Mutations in an antibody Fv against a BrnT family toxin

The target was a BrnT family toxin from Caulobacterales.

Target sequence: MKVGFDPGKDASNRAKHGLSLADADLGDWKAAFIALDDRRDYGEFRWYAYLPIDGRVHVAIYTERGDVTWMISLRRANAREVRKYDELRRR

Starting Fv, with heavy and light chains each numbered sequentially: VH: EVQLVESGGGLVQPGGSLRLSCAASGFTFGSANMHWVRQAPGKGLEWVAYINIFFGITYYADSVKGRFTISADTSKNTAYLQMNSLRAEDTAVYYCARDIESRGGGDFGMEYWGQGTLVTVSS VL: DIQMTQSPSSLSASVGDRVTITCRASQSIYIYLAWYQQKPGKAPKLLIYSTSKLASGVPSRFSGSRSGTDFTLTISSLQPEDFATYYCQQSSSSNTRTFGQGTKVEIK

Folding the sequences together gives this model.
């Protein structure tokens, strides 16, 4: 996949969460659960994903710009979010 | 295979209420975006309501706002349309539909539809 | 609210004809337009989304294009199974969806 991001936001994400926005490319997107984030009018469509990276669920927020996945933030999921991910996997 | 099955339609008097159900299978319900769309006899399609199940966000057409409520029960994989204060102009076939499972990219469209359920509002 | 105006409201055509249906949005909707086909007594079927992307299983004789707020559905060579009513639908905002009034394609 093509991953893009603002370098300033990447530096901020590294400082705050210990993760590069580029790490989204290492994610298992086939196992991700992706939701449209229409909680606000962001002036663009935004996506909220539970994304496994190295077997650990993360929260990815992104937009699409052409064929580029434009990352906004990336952090590890908390215990509640992991439980919700597990619930969404249940069939 | 993705399936959507509507139920709960019927004959109701003006001012009455009905609850429609949309039983879903074959996809992850809890992250889906779902719609109700209606079609009056001999008329075109009219969007009625939307739910983002993941966040619980809902939107309504102005014609039904305040009278209809869309909801979802993820434990039953079922979406609902509660219709109150029904009027003759609400007479229609009601379809539930699921949006494309976009992985991003702004790809939108009602990809899967149920068979429809008829609601008749008449004295 | 965004209004979607389809034209024509109906047309007659023969098998093999090139058919063009247009839909105009009352304001910019960028590329967020879908086309649906509906046969009597059946649910609508998604044909095209994002202006020009074919939905799964849709024949390549269907295509979509955009010029500003004008959108076009084209059937390059009409087949017997293509006689139906066609609807456009905008998705430019999560809080509204608007269908055009429909275009009935009939056999000549």
């Amino acid at each position: 996949m093509k991953v893009g991001f603002d370098p300033g936001k990447d530096a901020s994400n590294r400082a705050k969460h210990g993760l590069s926005l580029a790490d989204a490319d290492l994610g298992d997107w086939k196992a991700a659960f992706i939701a449209l984030d229409d909680r606000r009018d962001y002036g663009e469509f935004r996506w909220y994903a539970y994304l496994p990276i190295d077997g650990r669920v993360h929260v990815a927020i992104y937009t699409e710009r052409g064929d580029v996945t434009w990352m906004i933030s990336l952090r590890r999921a908390n215990a509640r979010e992991v439980r919700k991910y597990d619930e969404l996997r249940r069939r | 295979e993705v399936q959507l099955v509507e139920s709960g339609g019927g004959l109701v008097q003006p001012g009455g209420s009905l609850r429609l159900s949309c039983a879903a299978s074959g996809f992850t319900f809890g992250s889906a975006n779902m719609h109700w769309v209606r079609q009056a006899p001999g008329k075109g399609l009219e969007w009625v309501a939307y739910i983002n199940i993941f966040f619980g966000i809902t939107y309504y057409a102005d014609s039904v706002k305040g009278r209809f409520t869309i909801s979802a029960d993820t434990s039953k994989n079922t979406a609902y349309l509660q219709m109150n204060s029904l009027r003759a102009e609400d007479t229609a076939v009601y379809y539930c539909a699921r949006d494309i499972e976009s992985r991003g990219g702004g790809d939108f469209g009602m990809e899967y539809w149920g068979q429809g359920t008829l609601v008749t509002v008449s004295s | 609210d965004i209004q979607m105006t389809q034209s024509p409201s109906s047309l007659s055509a023969s098998v093999g004809d090139r058919v063009t249906i247009t839909c105009r949005a009352s304001q910019s909707i960028y590329i967020y337009l879908a086309w649906y086909q509906q046969k009597p007594g059946k649910a609508p079927k998604l044909l095209i989304y994002s202006t020009s992307k074919l939905a799964s299983g849709v024949p390549s004789r269907f295509s979509g294009s955009r010029s500003g707020t004008d959108f076009t559905l084209t059937i390059s060579s009409l087949q017997p199974e293509d006689f139906a009513t066609y609807y456009c639908q905008q998705s430019s905002s999560s809080n509204t969806r608007t269908f055009g009034q429909g275009t009935k394609v009939e056999i000549k």

All structures and effects on binding came from comparing computed predictions, and none was measured.

1. The first variant combined heavy F54I, heavy S102N and light S94T. Heavy Phe54 had rested against target Ala35, Tyr48, Tyr50 and Leu88, heavy Ser102 against target Trp47, and light Ser94 against target Asp38. The mutations were predicted to weaken binding greatly, so the starting design remained the baseline. No reliable pose emerged. Losing the well-surrounded phenyl ring was a plausible cause, though it was not tested alone.

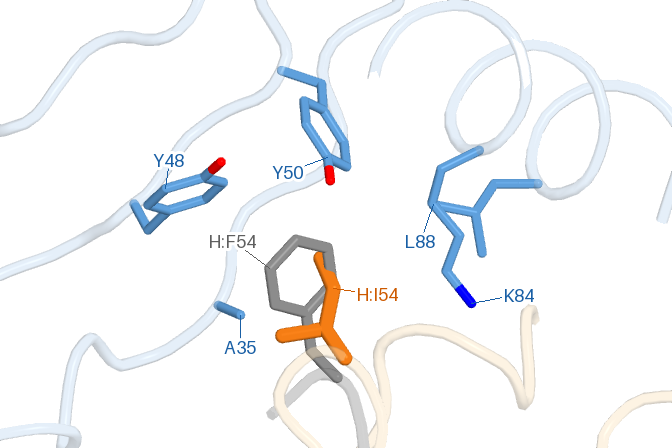
Heavy F54I is shown with the old side chain in gray, the new one in orange, and target Ala35, Tyr48, Tyr50, Lys84 and Leu88 in blue. Here and below, any dashes link polar atoms that lie close in one sampled model; the text goes by what most predictions agree on, which may be fewer bonds.

2. Heavy I57F came with light S94G. Both original residues had touched target Asp38, and the isoleucine also met target Arg39. Predicted binding weakened sharply, and the pair was dropped. Heavy Phe57 kept only the arginine contact, while light Gly94 had no stable partner, suggesting that reduced packing around target Asp38 was costly.

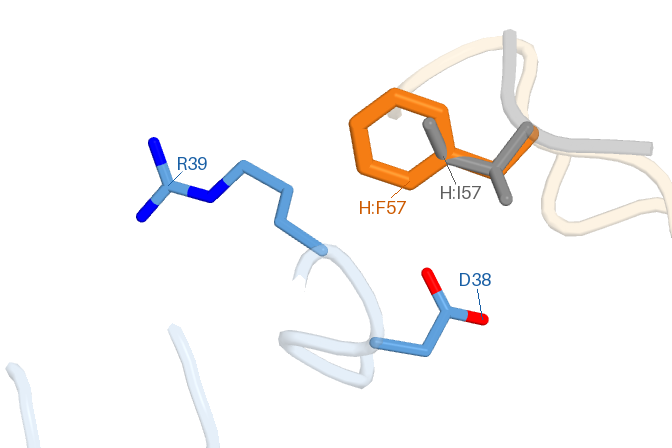
Heavy I57F is shown beside target Asp38 and Arg39.

3. Heavy I57K alone replaced the same CDR-H2 isoleucine next to target Asp38 and Arg39. It was predicted to strengthen binding greatly and became the baseline. Heavy Lys57 lay against target Asp38, whose hydrogen bond with heavy Tyr50 gave way to one with heavy Tyr59, and heavy Phe55 gained contact with target Leu36. A positive charge near the aspartate probably helped, although no salt bridge was modelled.

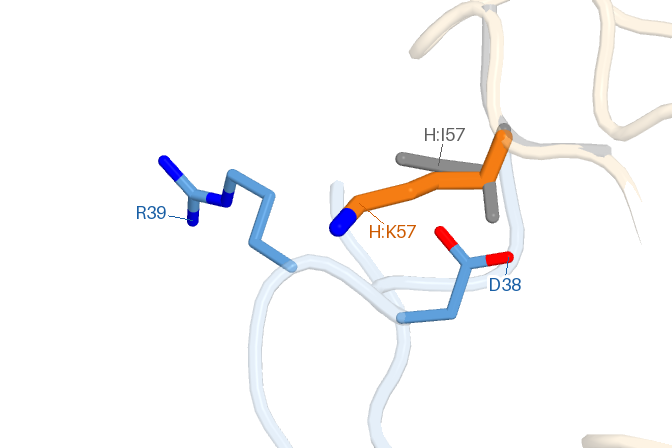
Heavy I57K appears with target Asp38 and Arg39.

4. Next came heavy F55V, heavy R103I and light S94W. Heavy Phe55 had covered target Leu36, Asp37, Arg39 and Tyr48, whereas the other two residues only grazed the target. The set was predicted to weaken binding severely and was discarded. The complex could not be placed with confidence. Valine may have been too short to fill the ring's space, but the accompanying mutations could also have contributed.

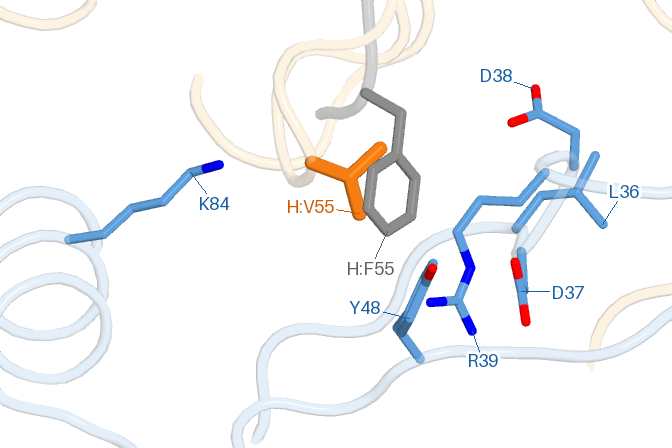
Heavy F55V is drawn among target Leu36, Asp37, Asp38, Arg39 and Tyr48.

5. Heavy S31I was paired with light T51S. Heavy Ser31 in CDR-H1 had only brushed target Phe33, Ile34, Ala35 and Leu88, and light Thr51 had no lasting contact. Binding was predicted to strengthen, and both mutations joined the baseline. Heavy Ile31 settled against target Phe33 and Leu88, while heavy Phe54 lost contact with that leucine. Since light Ser51 still had no steady partner, better coverage of the hydrophobic patch was the likelier explanation.

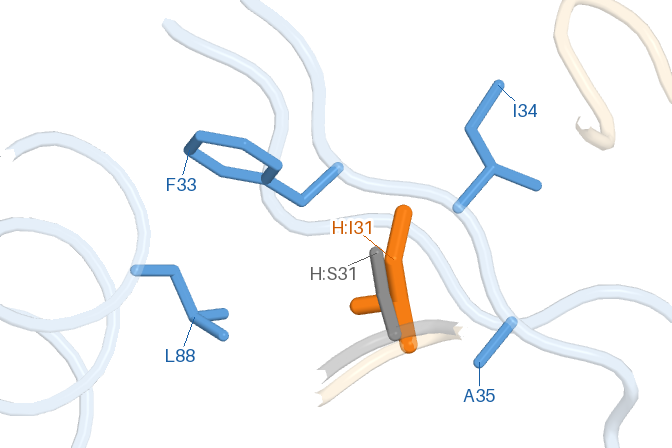
Heavy S31I is shown with target Phe33, Ile34, Ala35 and Leu88.

6. This variant carried heavy F54V, F55D and G105F. The two phenylalanines had together covered target Ala35, Leu36, Asp37, Arg39, Tyr48 and Tyr50, while the glycine skimmed target Trp47, Tyr62 and Glu64. A large weakening of binding was predicted, leaving the baseline unchanged. There was no dependable pose to inspect. Removing both rings and placing a carboxylate near target Asp37 and Asp38 could each have been unfavorable.

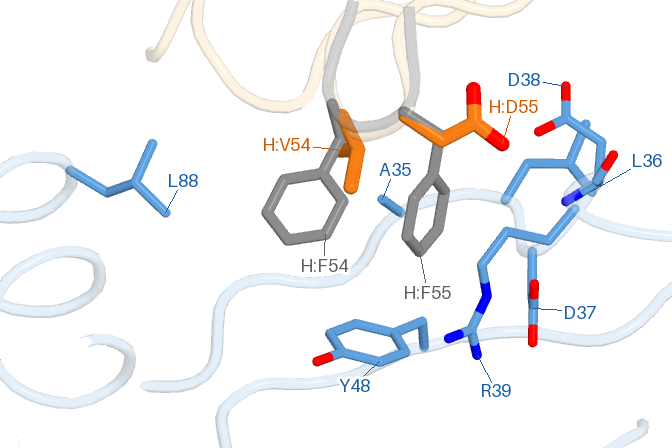
Heavy F54V and F55D are laid onto the earlier design's pose, near target Ala35, Leu36, Asp37, Arg39 and Tyr48.

7. Heavy N52L, F54H and Y59H all altered CDR-H2. Heavy Asn52 had hydrogen-bonded to target Asp38 and the Leu36 backbone, heavy Tyr59 had bonded to the same aspartate, and heavy Phe54 had met target Ala35, Tyr48 and Tyr50. Together they were predicted to weaken binding greatly, and none was kept. Heavy His59 preserved its bond, and heavy His54 bonded to target Tyr50 but left Tyr48. Heavy Leu52 stayed in contact without either of asparagine's hydrogen bonds, a likely part of the loss.

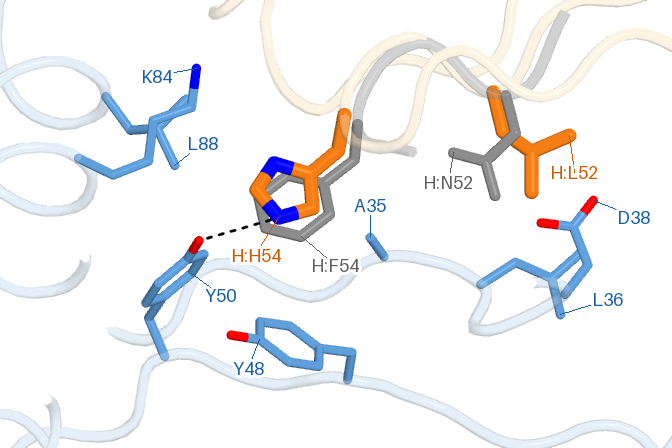
Heavy F54H and N52L appear with target Ala35, Leu36, Asp38, Tyr48 and Tyr50.

8. Heavy G106E and D107L changed neighboring CDR-H3 residues. Both had lightly touched target Trp47, and the glycine also approached target Glu64. Predicted binding was essentially unchanged, so the baseline stood. Both new side chains merely grazed the tryptophan, which suggested that they were tolerated because they hardly engaged the target.

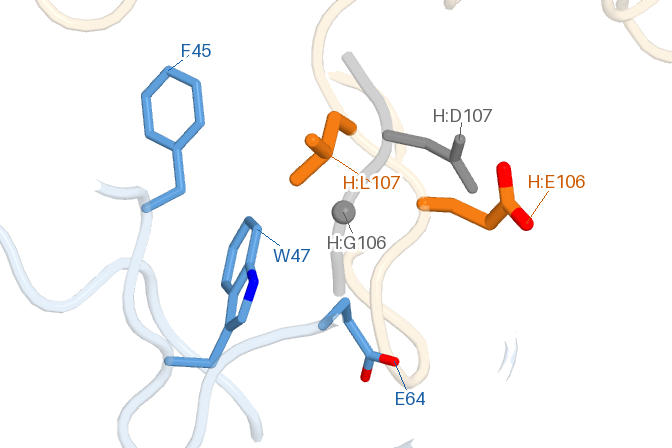
Heavy G106E and D107L are shown near target Phe45, Trp47 and Glu64.

9. Heavy T28R accompanied heavy F55I. The threonine had leaned on target Phe33 and Leu88, and the phenylalanine on target Leu36, Asp37, Arg39 and Tyr48. The pair was predicted to weaken binding substantially and was set aside. Heavy Arg28 scarcely reached target Phe33, heavy Ile55 lost target Leu36, and the hydrogen bonds around target Asp38 rearranged. Thinner hydrophobic packing at either mutated site could have accounted for the result.

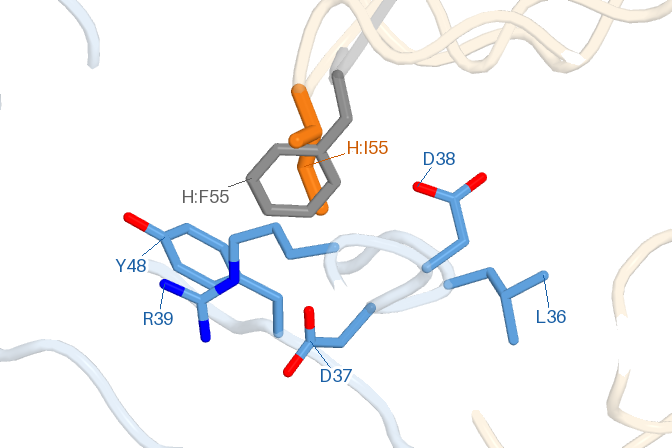
Heavy F55I is drawn with target Leu36, Asp37, Asp38, Arg39 and Tyr48.

10. Heavy N33L, heavy S102W and light N95F were introduced together. Heavy Asn33 had made marginal contact with target Leu36, as had heavy Ser102 with target Ile34 and Trp47, and light Asn95 had no consistent partner. The variant was predicted to strengthen binding and became the baseline. All three new side chains met target Leu36. Heavy Trp102 also covered target Ile34, Ala35 and Trp47, and light Phe95 reached target Asp38 and Phe45. Elsewhere, the heavy Gly105 backbone hydrogen-bonded to target Tyr62, and heavy Phe54 met target Lys84. Burying more nonpolar surface probably helped, though no single mutation could be credited.

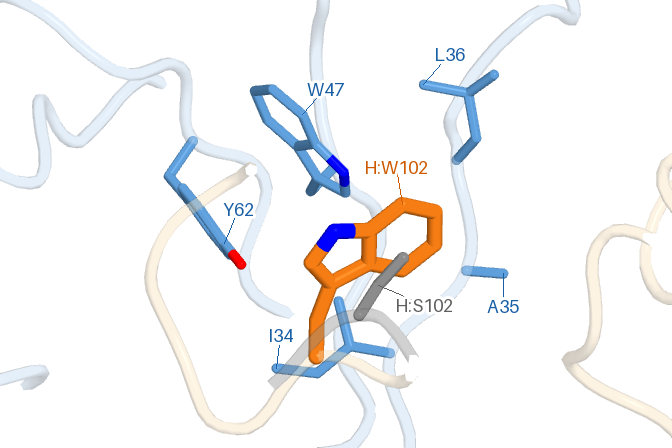
Heavy S102W is shown among target Ile34, Ala35, Leu36, Trp47 and Tyr62.

11. Heavy G105Y and G106I replaced two glycines, the first bonded through its backbone to target Tyr62 and the second just reaching target Trp47 and Glu64. Modelled binding weakened, and the glycines were retained. Heavy Ile106 pressed against target Trp47 and Glu64, heavy Tyr105 found no stable contact, and the bond to target Tyr62 moved to heavy Gly104. Heavy Phe108 lost target Leu36 and heavy Ile31 lost target Ile34, so the added bulk may have disturbed packing nearby.

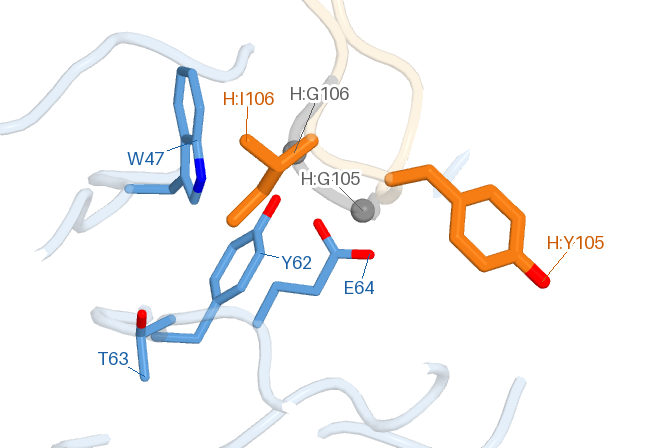
Heavy G105Y and G106I appear beside target Trp47, Tyr62, Thr63 and Glu64.

12. Heavy T28S removed a methyl group from a residue lying against target Phe33 and Leu88. It was predicted to leave binding about the same and was not adopted. The serine still touched target Phe33 and formed a hydrogen bond to the target Leu88 backbone. Gains elsewhere, including a bond from the heavy Gly26 backbone to target Arg91, apparently balanced losses such as the packing of heavy Tyr59 against target Asp38.

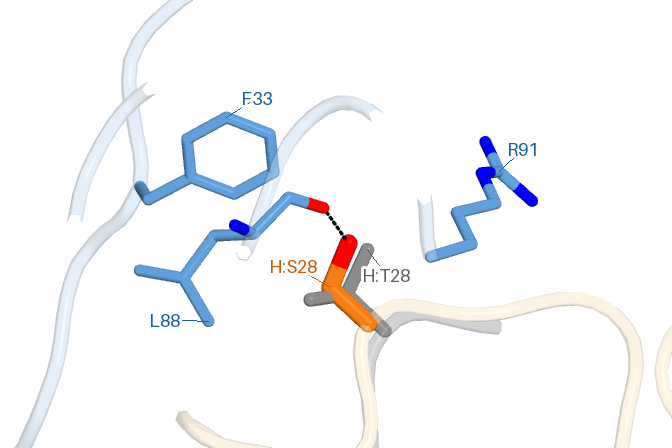
Heavy T28S is shown with target Phe33, Leu88 and Arg91.

13. Heavy F108R was combined with light Y32N. Both aromatic residues had contacted target Phe45, and heavy Phe108 also met target Leu36 and Trp47. These mutations were predicted to weaken binding, so neither went forward. Heavy Arg108 kept the two aromatic partners but lost the leucine, and light Asn32 hardly reached target Phe45. Heavy Trp102 also lost target Ala35 and Leu36, and the bond to target Tyr62 disappeared. Polar side chains seemed a poorer match for this hydrophobic surface.

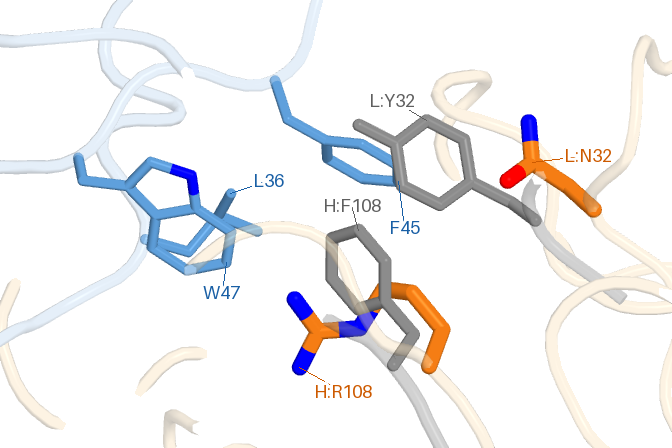
Heavy F108R and light Y32N are drawn with target Leu36, Phe45 and Trp47.

14. Heavy G106L alone changed the glycine that skimmed target Trp47 and Glu64. Binding was predicted to weaken, and the baseline held. The leucine packed against both residues, but heavy Gly105 lost its bond to target Tyr62, heavy Ile31 left target Ile34, and heavy Phe54 left target Lys84. Glutamate had been tolerated here in variant 8, so the likely trouble was a side chain pressing into the target and displacing other contacts, rather than a strict need for glycine.

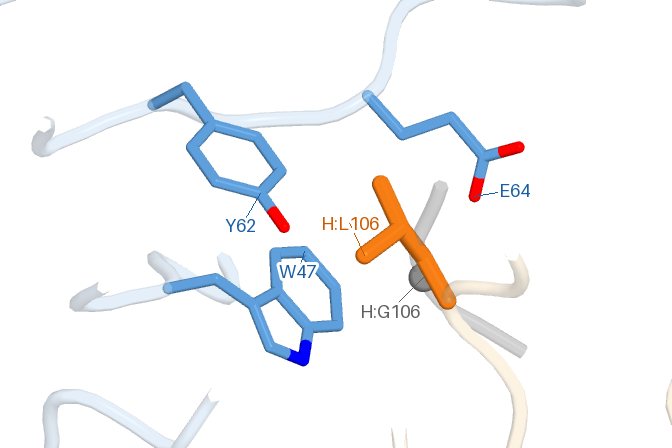
Heavy G106L appears near target Trp47, Tyr62 and Glu64.

15. Heavy I31D, F54Y and G106P came next. The isoleucine had covered target Phe33, Ile34 and Leu88, the phenylalanine had met target Ala35, Tyr48, Tyr50 and Lys84, and the glycine had grazed target Trp47 and Glu64. Predicted binding weakened greatly, and the variant was dropped. In a shifted pose, heavy Asp31 formed salt bridges with target Lys84 and Arg91 but lay near the similarly charged target Glu87. Heavy Tyr54 bonded to target Tyr50, and heavy Pro106 met target Ile34 and Trp47. The new polar contacts apparently failed to repay the packing lost around target Phe33, Leu36 and Leu88.

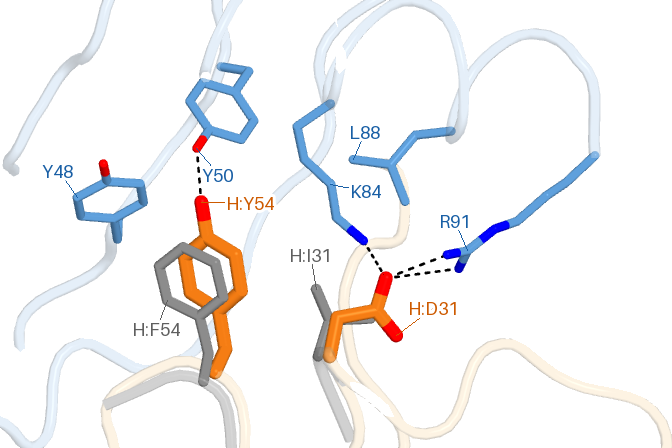
Heavy I31D and F54Y are shown near target Tyr48, Tyr50, Lys84, Leu88 and Arg91, with the old binder laid onto the new pose.

16. This variant joined heavy I31M, heavy G106L and light Y30I. Heavy Ile31 had rested on target Phe33, Ile34 and Leu88, while heavy Gly106 brushed target Trp47 and Glu64 and light Tyr30 brushed target Gly66. The combination was predicted to weaken binding sharply and was not kept. Heavy Met31 retained its partners and added target Ala35, heavy Leu106 packed as before, and the bond to target Tyr62 was again absent. Light Ile30 had no steady contact. These changes did not clearly explain why the loss exceeded that from heavy G106L alone.

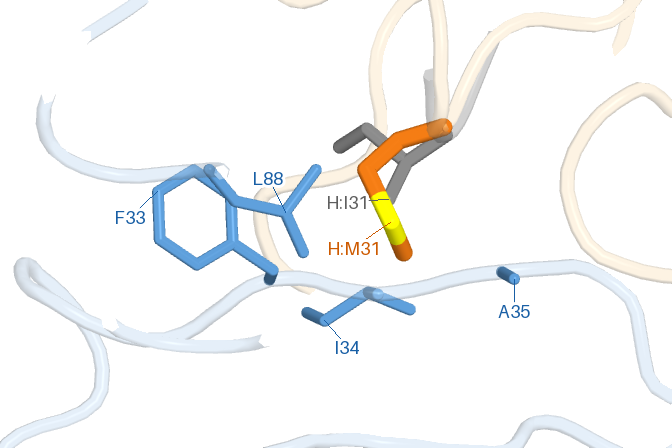
Heavy I31M is drawn beside target Phe33, Ile34, Ala35 and Leu88.

17. Light S92D altered a CDR-L3 serine in glancing contact with target Phe45. No appreciable change in binding was predicted, and the serine stayed. The aspartate touched the same ring just as lightly, consistent with a peripheral position where the added charge mattered little.

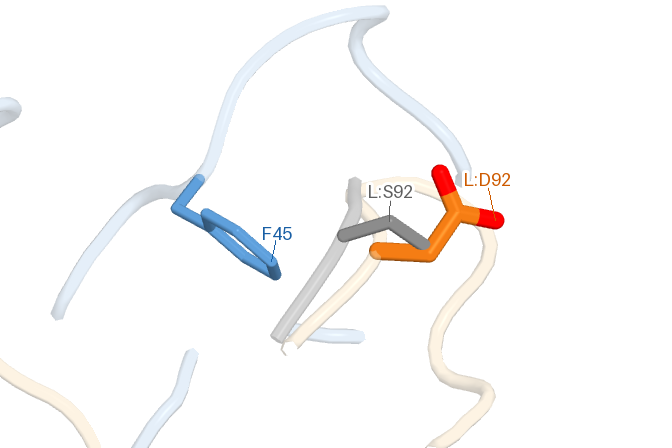
Light S92D is shown next to target Phe45.

18. Heavy N52D replaced the asparagine that hydrogen-bonded to target Asp38 and the target Leu36 backbone. This single mutation was predicted to weaken binding drastically and was rejected. No trustworthy pose was obtained. Aspartate has nearly the same shape but lacks the amide's hydrogen-bond donor, and its charge probably repelled target Asp38. A need for that donor would also fit the leucine in variant 7.

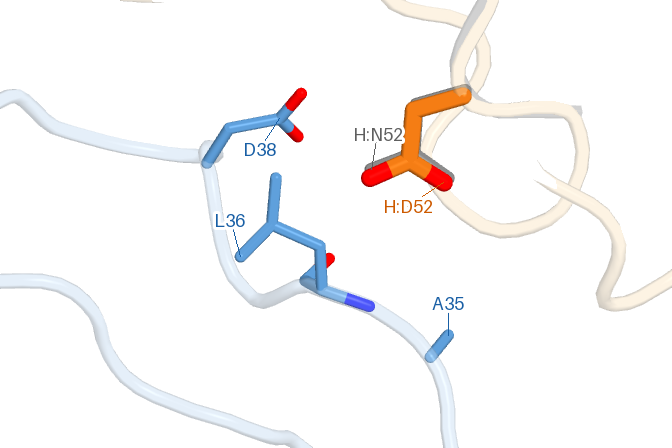
Heavy N52D is laid onto the earlier design's pose beside target Ala35, Leu36 and Asp38.

The best design overall was variant 10, predicted to bind far more strongly than the starting Fv. It carried heavy S31I, N33L, I57K and S102W, with light T51S and N95F.

Final sequence: VH: EVQLVESGGGLVQPGGSLRLSCAASGFTFGIALMHWVRQAPGKGLEWVAYINIFFGKTYYADSVKGRFTISADTSKNTAYLQMNSLRAEDTAVYYCARDIEWRGGGDFGMEYWGQGTLVTVSS VL: DIQMTQSPSSLSASVGDRVTITCRASQSIYIYLAWYQQKPGKAPKLLIYSSSKLASGVPSRFSGSRSGTDFTLTISSLQPEDFATYYCQQSSSSFTRTFGQGTKVEIK

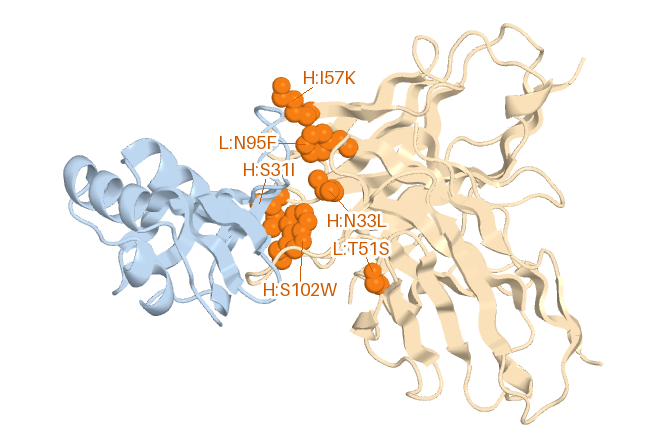
The whole final complex is shown with the target in pale blue, the binder in pale orange, and side chains that differ from the start as orange spheres.

The predictions favored broad hydrophobic coverage around a polar anchor at target Asp38. That anchor was best served by the amide of heavy Asn52, a hydrogen-bonding heavy Tyr59 and a positively charged heavy Lys57. Beside it, heavy Phe54 and Phe55 covered the surface around target Ala35 and Tyr48. Every variant that replaced either ring had much weaker predicted binding, though each carried other mutations too.

The patch at target Phe33 and Leu88 suited a nonpolar heavy Ile31 and a small threonine or serine at heavy position 28. The surface formed by target Leu36, Phe45 and Trp47 favored aliphatic and aromatic partners, supplied by heavy Leu33, Trp102 and Phe108 and light Tyr32 and Phe95.

The predictions argued against a negative charge at heavy position 52, against trading hydrophobic packing for charged contacts, and against bulky nonpolar residues at heavy positions 105 and 106, where the glycine-rich loop offered a backbone hydrogen bond to target Tyr62.